Binder edits against a Flavobacterium Aha1-like protein

The binder covers a surface of loops, flanked by helix and a little strand, where aromatic side chains lie among polar and acidic ones. The target is a Flavobacterium protein containing an Activator of Hsp90 ATPase homologue 1/2-like C-terminal domain.

Target: MSHHNLYIDNKLVISRDFKAPKNLVFKAWSEAERFEQWWGPAGFSTSVINFDFRPLGFCHYCIESPDTLKMWGRFIYKEIIPNKKIEFLNCFSDENVGVIRAPFNETWPLEMFNILTLEEDNGITTLTLIIAPYNASDTEIRTFGENHENMELGFKGTFDRLEDYLLKN

Starting 70-residue minibinder: SREADLALLAELKRLAKEAKEEFYEAQKKLKEAKENGGDDVDERNKEVNDAFFRVMMHAQEAAEVEKRLA

Co-folded model of the target and the binder:
């Protein structure tokens, strides 16, 4: 009850249409070799280190800028409904999959709960991503809210990469 | 034009490098503020955050220009 209510009140919602069937969009999230080709900020490269796509499995990845700024991230999968929904916790991590605070903001929420859903109509898949702080302090929730525009811009770049990936595949 | 995009790309790469240097310097100042018990920790933290997102913004803009040039 309490976790659900907090997540609803402080969420960021991003929605994007892709000219691809939802099973292909789902594969882009669920197969390591596909995921690493598009995931991450525009201009960065992504390497998947571990990829265990199942409930309670984890994904460990590294994003790297052209000038060798590196950050690691982690998904812990919670619920997966094939071709329809992926729920996961996302955090920054160290090289050993340990949880760390974001390297750029000490009050950034430690973990974010993510709900990704796919709906297909007439060959177009609408991807909706809901992001909310998970077990976050009031200060972390405030920081999350203050950075909505920054996060929206970042995901525009990431989903432009997904769009490009899907057009080639 | 292609010439304009090449000039823009060079400028965006310069800005990204500058923002990255600002990010590392801001991180250093934040660390020093925390170690010295300074009253400015919140401001230093905001500077790190803002510099980081400038790095991200310029990298994204450069990638968009590179896509046009490809």

Every structure and outcome here reflects a computed view of the interface, not a laboratory measurement. Each mutant is made from, and compared with, the best binder so far, called the parent sequence.

1. Problem: Does the L30H mutant bind more tightly or more loosely? Solution: More tightly, by prediction. On binder helix 1, both side chains rest against target E106, but polar histidine plausibly suits that acidic neighbour better. L30H is carried forward.

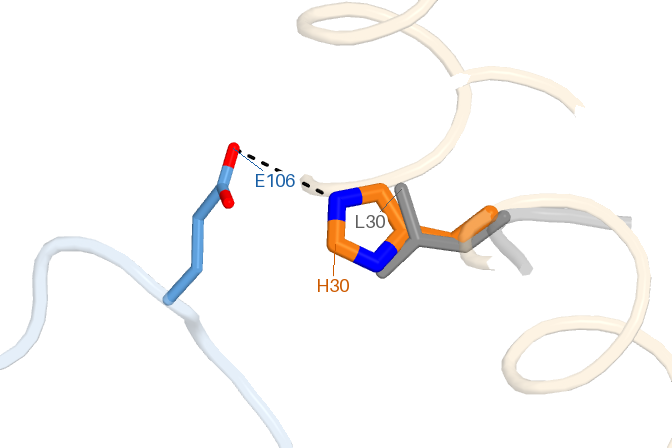
L30H beside target E106, with the old side chain gray, the new one orange and the target blue. In every panel, a dashed line is a polar contact in that particular model; the description keeps to bonds found in a majority of the models.

2. Problem: Does F23W+N49Y affect binding? Solution: It seems to: predicted binding weakens greatly. In the parent sequence, F23 touches target L69 and F104, while N49, on helix 2, hydrogen-bonds to target F104, N105 and N147. The mutant cannot be placed reliably. Larger rings may crowd the site, but neither edit can be singled out.

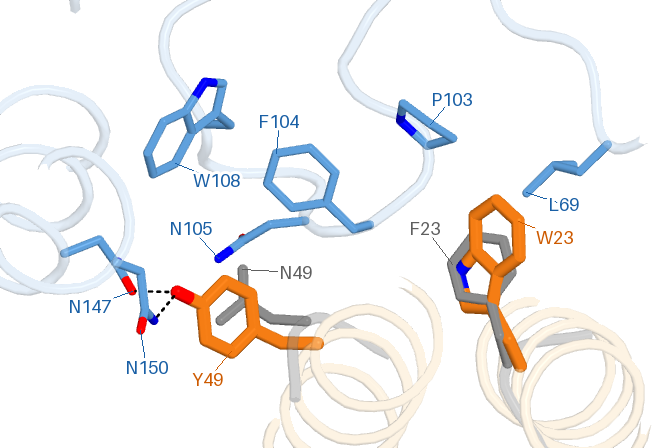
F23W+N49Y with target L69, F104, N105 and N147.

3. Problem: Up, down or flat: where does N45E send binding? Solution: Far down, as modelled. Binder N45, on helix 2, hydrogen-bonds to target N105 and the E106 backbone. Glutamate keeps only the backbone bond and brings a negative charge near that acidic residue, suggesting repulsion. Binder N49 also loses its backbone bond to target F104.

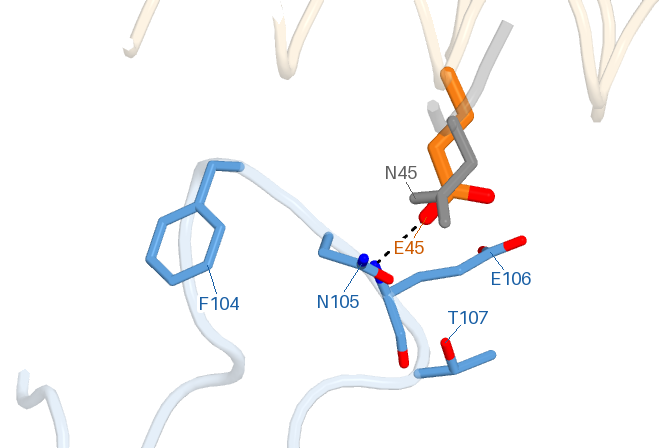
N45E with target F104, N105, E106 and T107.

4. Problem: Does F53A compromise binding? Solution: Yes, predicted binding is severely compromised. Binder F53, on helix 2, nestles against target F104, W108 and N150. Alanine probably cannot fill this largely aromatic patch, and no dependable arrangement of the complex emerges.

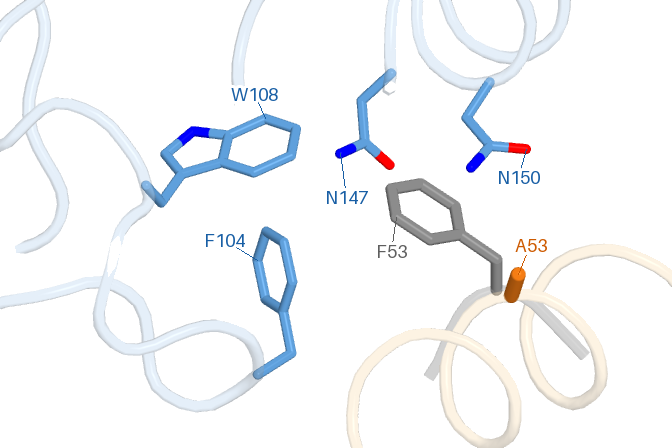
F53A laid onto the pose of the parent sequence, with target F104, W108 and N150.

5. Problem: Does N49R strengthen the binder's hold? Solution: No, the computed hold gets much weaker. Arginine still touches target N105 but loses asparagine's hydrogen bonds, and binder F53 parts from target F104 and W108. The side chain seems too long for this polar site.

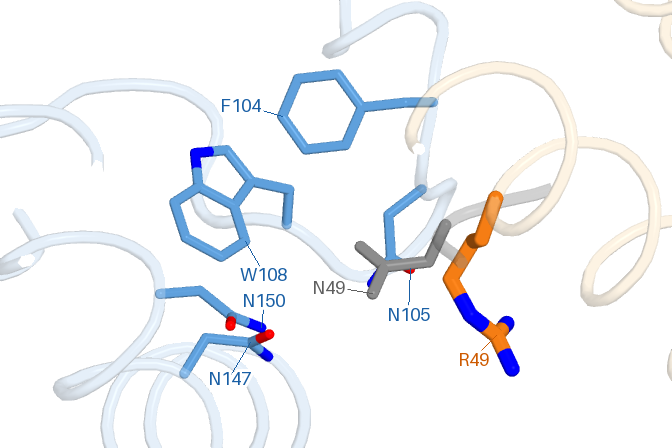
N49R with target F104, N105, W108 and N147.

6. Problem: Does M56V compromise recognition of the target? Solution: No, predicted recognition improves. On helix 2, methionine lies against target P41 and F44, which valine only grazes. However, binder F52 now reaches target L69, binder M57 meets target L153, and binder Q60 hydrogen-bonds to that leucine's backbone. A smaller residue may let its neighbours settle closer. M56V joins the parent sequence.

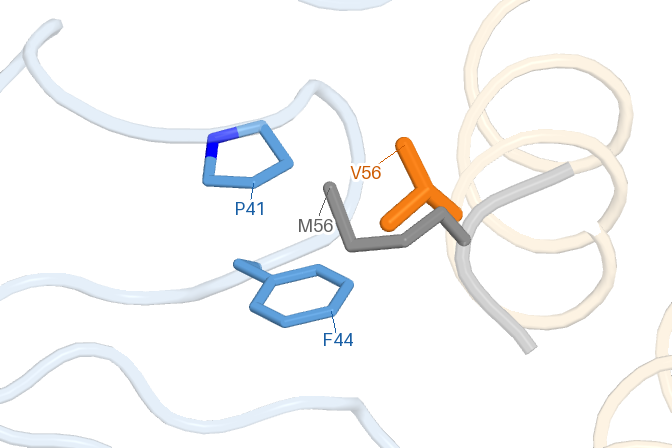
M56V with target P41 and F44.

7. Problem: Is binding tighter or looser with A63L? Solution: Looser, the prediction says. Either side chain, late in helix 2, touches target A42, but binder Q60 loses its bond to target L153 and its contact with target G157. The extra bulk may prop the helix away.

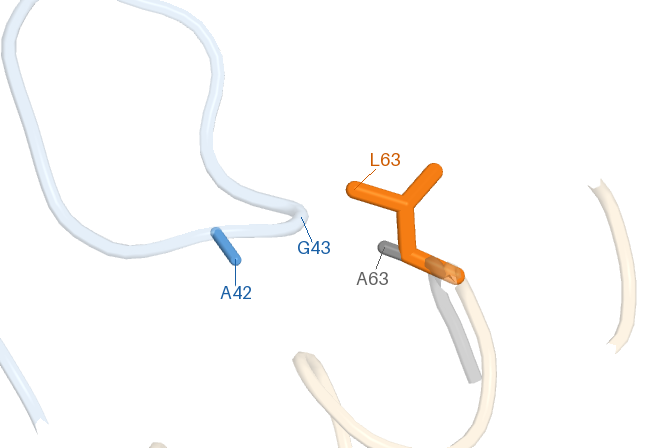
A63L with target A42 and G43.

8. Problem: Does N49E make a difference to binding? Solution: Apparently so: modelled binding weakens. Glutamate preserves the hydrogen bonds to target F104, N105 and N147, yet no longer fits snugly against N105. The binder also loses contacts with target W108 and L153, so the longer, charged side chain may shift helix 2.

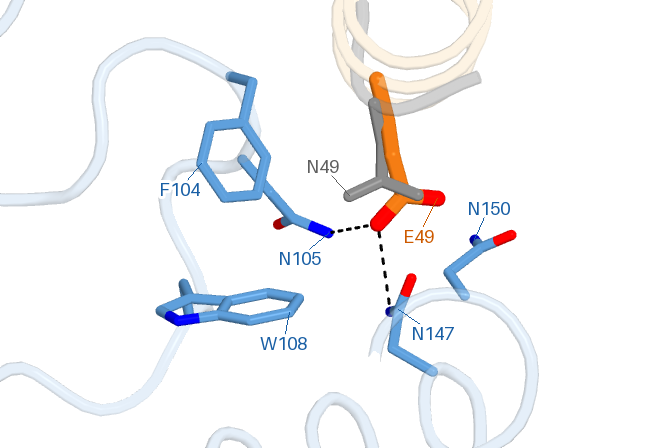
N49E with target F104, N105, W108 and N147.

9. Problem: Is binding up, down or flat with Q60L? Solution: Sharply down, by prediction. Binder Q60 lies against target A42 and G157 and hydrogen-bonds to the target's L153 backbone. Leucine's side chain cannot make that bond, which may be why the mutant's placement is uncertain.

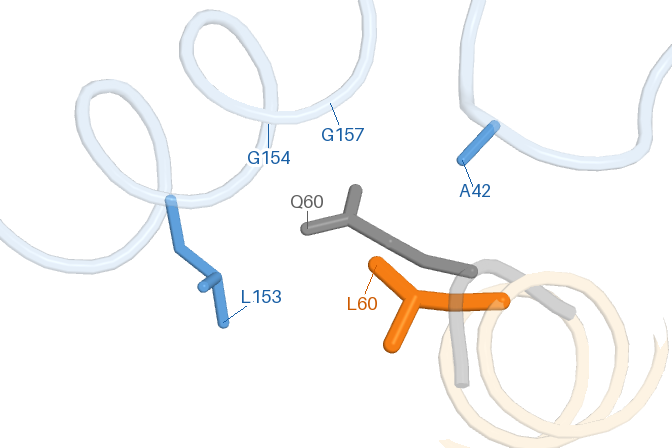
Q60L with target A42, L153 and G157.

10. Problem: Is binding compromised by F53I? Solution: Yes, it is expected to suffer badly. Isoleucine gives up the ring's contacts with target F104 and W108 and merely brushes N150. Binder N49 and Q60 lose hydrogen bonds too. Hydrophobic character alone seems insufficient without phenylalanine's reach and flat face.

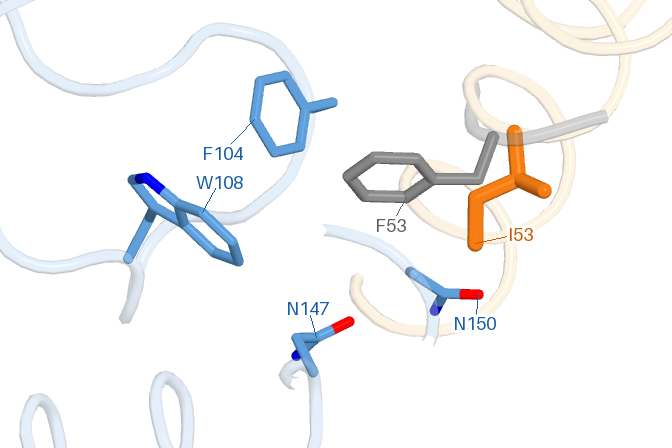
F53I with target F104, W108 and N150.

11. Problem: Does F52V strengthen the grip on the target? Solution: No, the predicted grip is far weaker. Binder F52 spans target strand residues L69 and M71 and loop residue F104. Valine is probably too short to bridge them, and the mutant has no convincing position on the target.

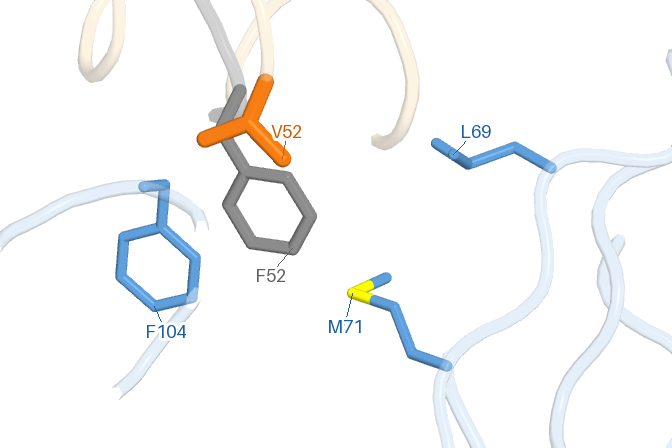
F52V with target L69, M71 and F104.

12. Problem: Does K67G compromise recognition? Solution: No, computed recognition is about the same. Near the binder's end, lysine forms a salt bridge with target D164, whereas glycine makes no lasting contact. Such a peripheral bridge may be worth little, since water competes for the charges. The parent sequence keeps K67.

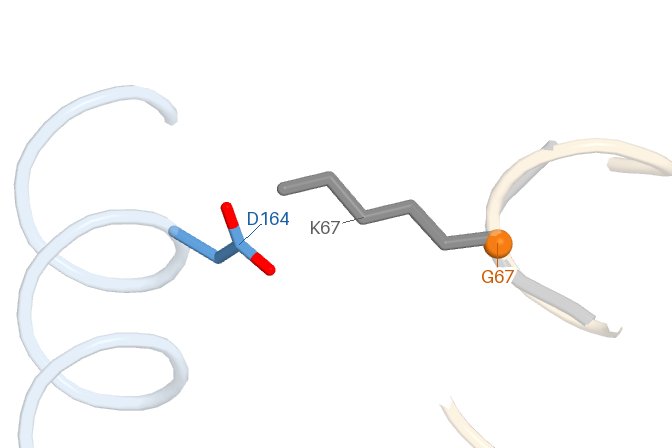
K67G with target D164.

13. Problem: Does F23L+N45F bind more tightly or more loosely? Solution: Much more loosely, as predicted. The edits remove the ring that meets target L69 and F104 and the amide that bonds to target N105 and E106. The resulting complex is too uncertain to show which loss matters more.

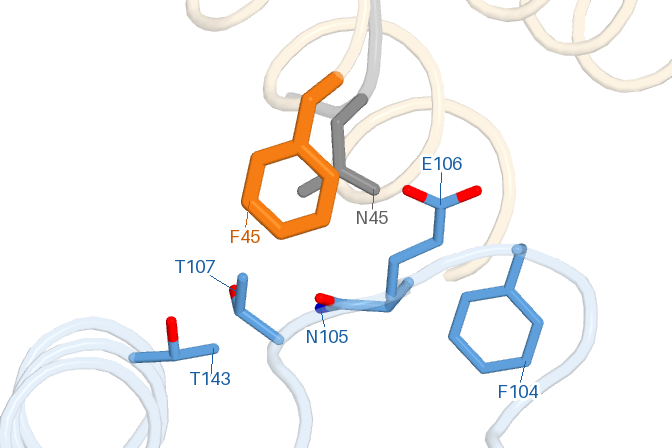
N45F with target F104, N105, E106 and T107.

14. Problem: Does K20L+A59T affect binding? Solution: It seems to: predicted binding improves. On helix 1, leucine gives up lysine's hydrogen bond to the target's D67 backbone but touches both D67 and L69. On helix 2, threonine keeps alanine's contact with target F44 and adds G43 and P66. Binder Q60 gains a bond to the target's A42 backbone, though binder E64 loses a salt bridge with target K156. Broader packing may explain the gain, but neither edit is tested alone. Both are carried forward.

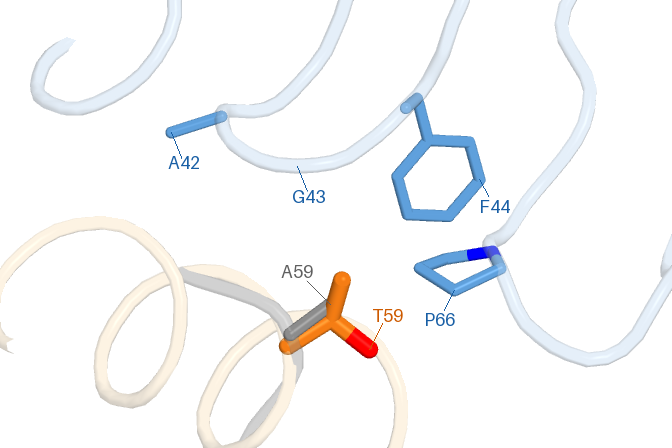
A59T with target G43, F44 and P66.

15. Problem: Up, down or flat: what does N49E+F53S do to binding? Solution: Down, as computed. Glutamate retains the bonds to target F104 and N105 but not N147, while serine abandons the ring's contacts with target F104, W108 and N150. Either edit could contribute.

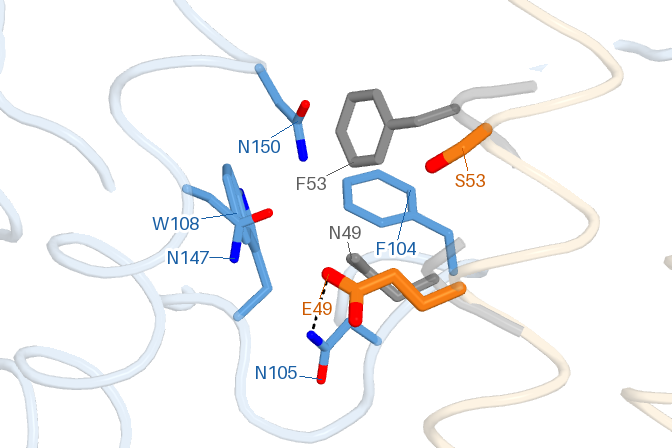
N49E+F53S with target F104, N105, W108, N147 and N150.

16. Problem: Does N45Q+F53N compromise binding? Solution: Yes, modelled binding is heavily compromised. Glutamine bonds to the backbone of target F104 and E106 but loses the bond to N105. Asparagine at binder position 53 makes no persistent contact. The vacated aromatic patch is a plausible cause, though the two effects cannot be separated.

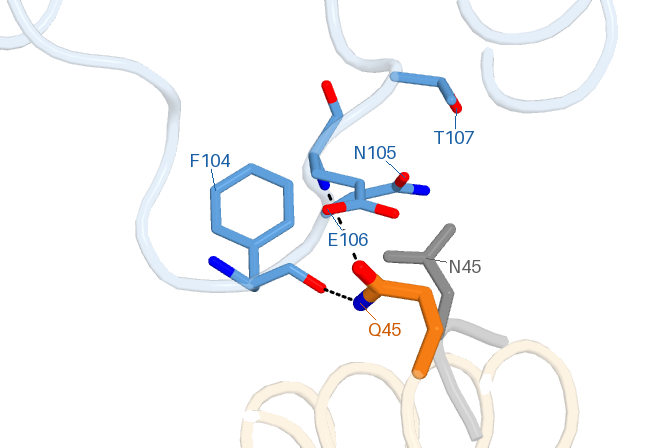
N45Q with target F104, N105 and E106.

The best design overall carries K20L+L30H+M56V+A59T and is predicted to bind far better than the start.

Final sequence: SREADLALLAELKRLAKEALEEFYEAQKKHKEAKENGGDDVDERNKEVNDAFFRVVMHTQEAAEVEKRLA

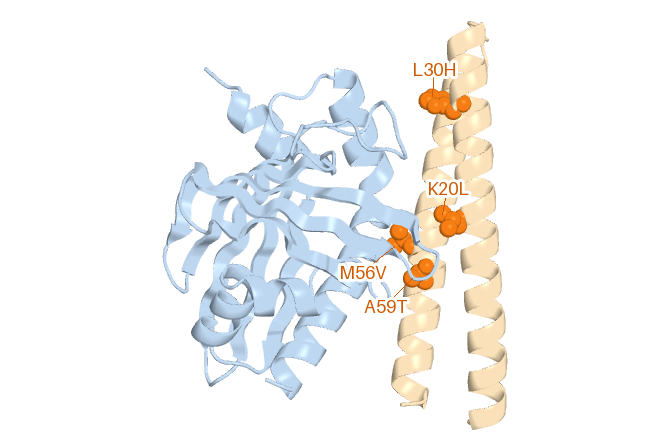
The final complex, with the target pale blue, the binder pale orange and side chains that differ from the start as orange spheres.

What does this target want? The predictions favor an aromatic centre on binder helix 2: F52 against target L69, M71 and F104, and F53 against target F104, W108 and N150. Around it they favor neutral amides that hydrogen-bond, with binder N45 and N49 holding the target's F104–E106 loop and binder Q60 reaching the backbone of target A42 and L153.

They also favor histidine at binder position 30, compact valine at 56, small alanine at 63, and leucine at 20 together with threonine at 59. Binder F23 stays against target F104, though it is changed only alongside other edits, and the salt bridge from binder K67 appears dispensable. The predictions argue against replacing the central rings with smaller side chains, lengthening or charging the asparagines, removing the amide at 60, or adding bulk at 63.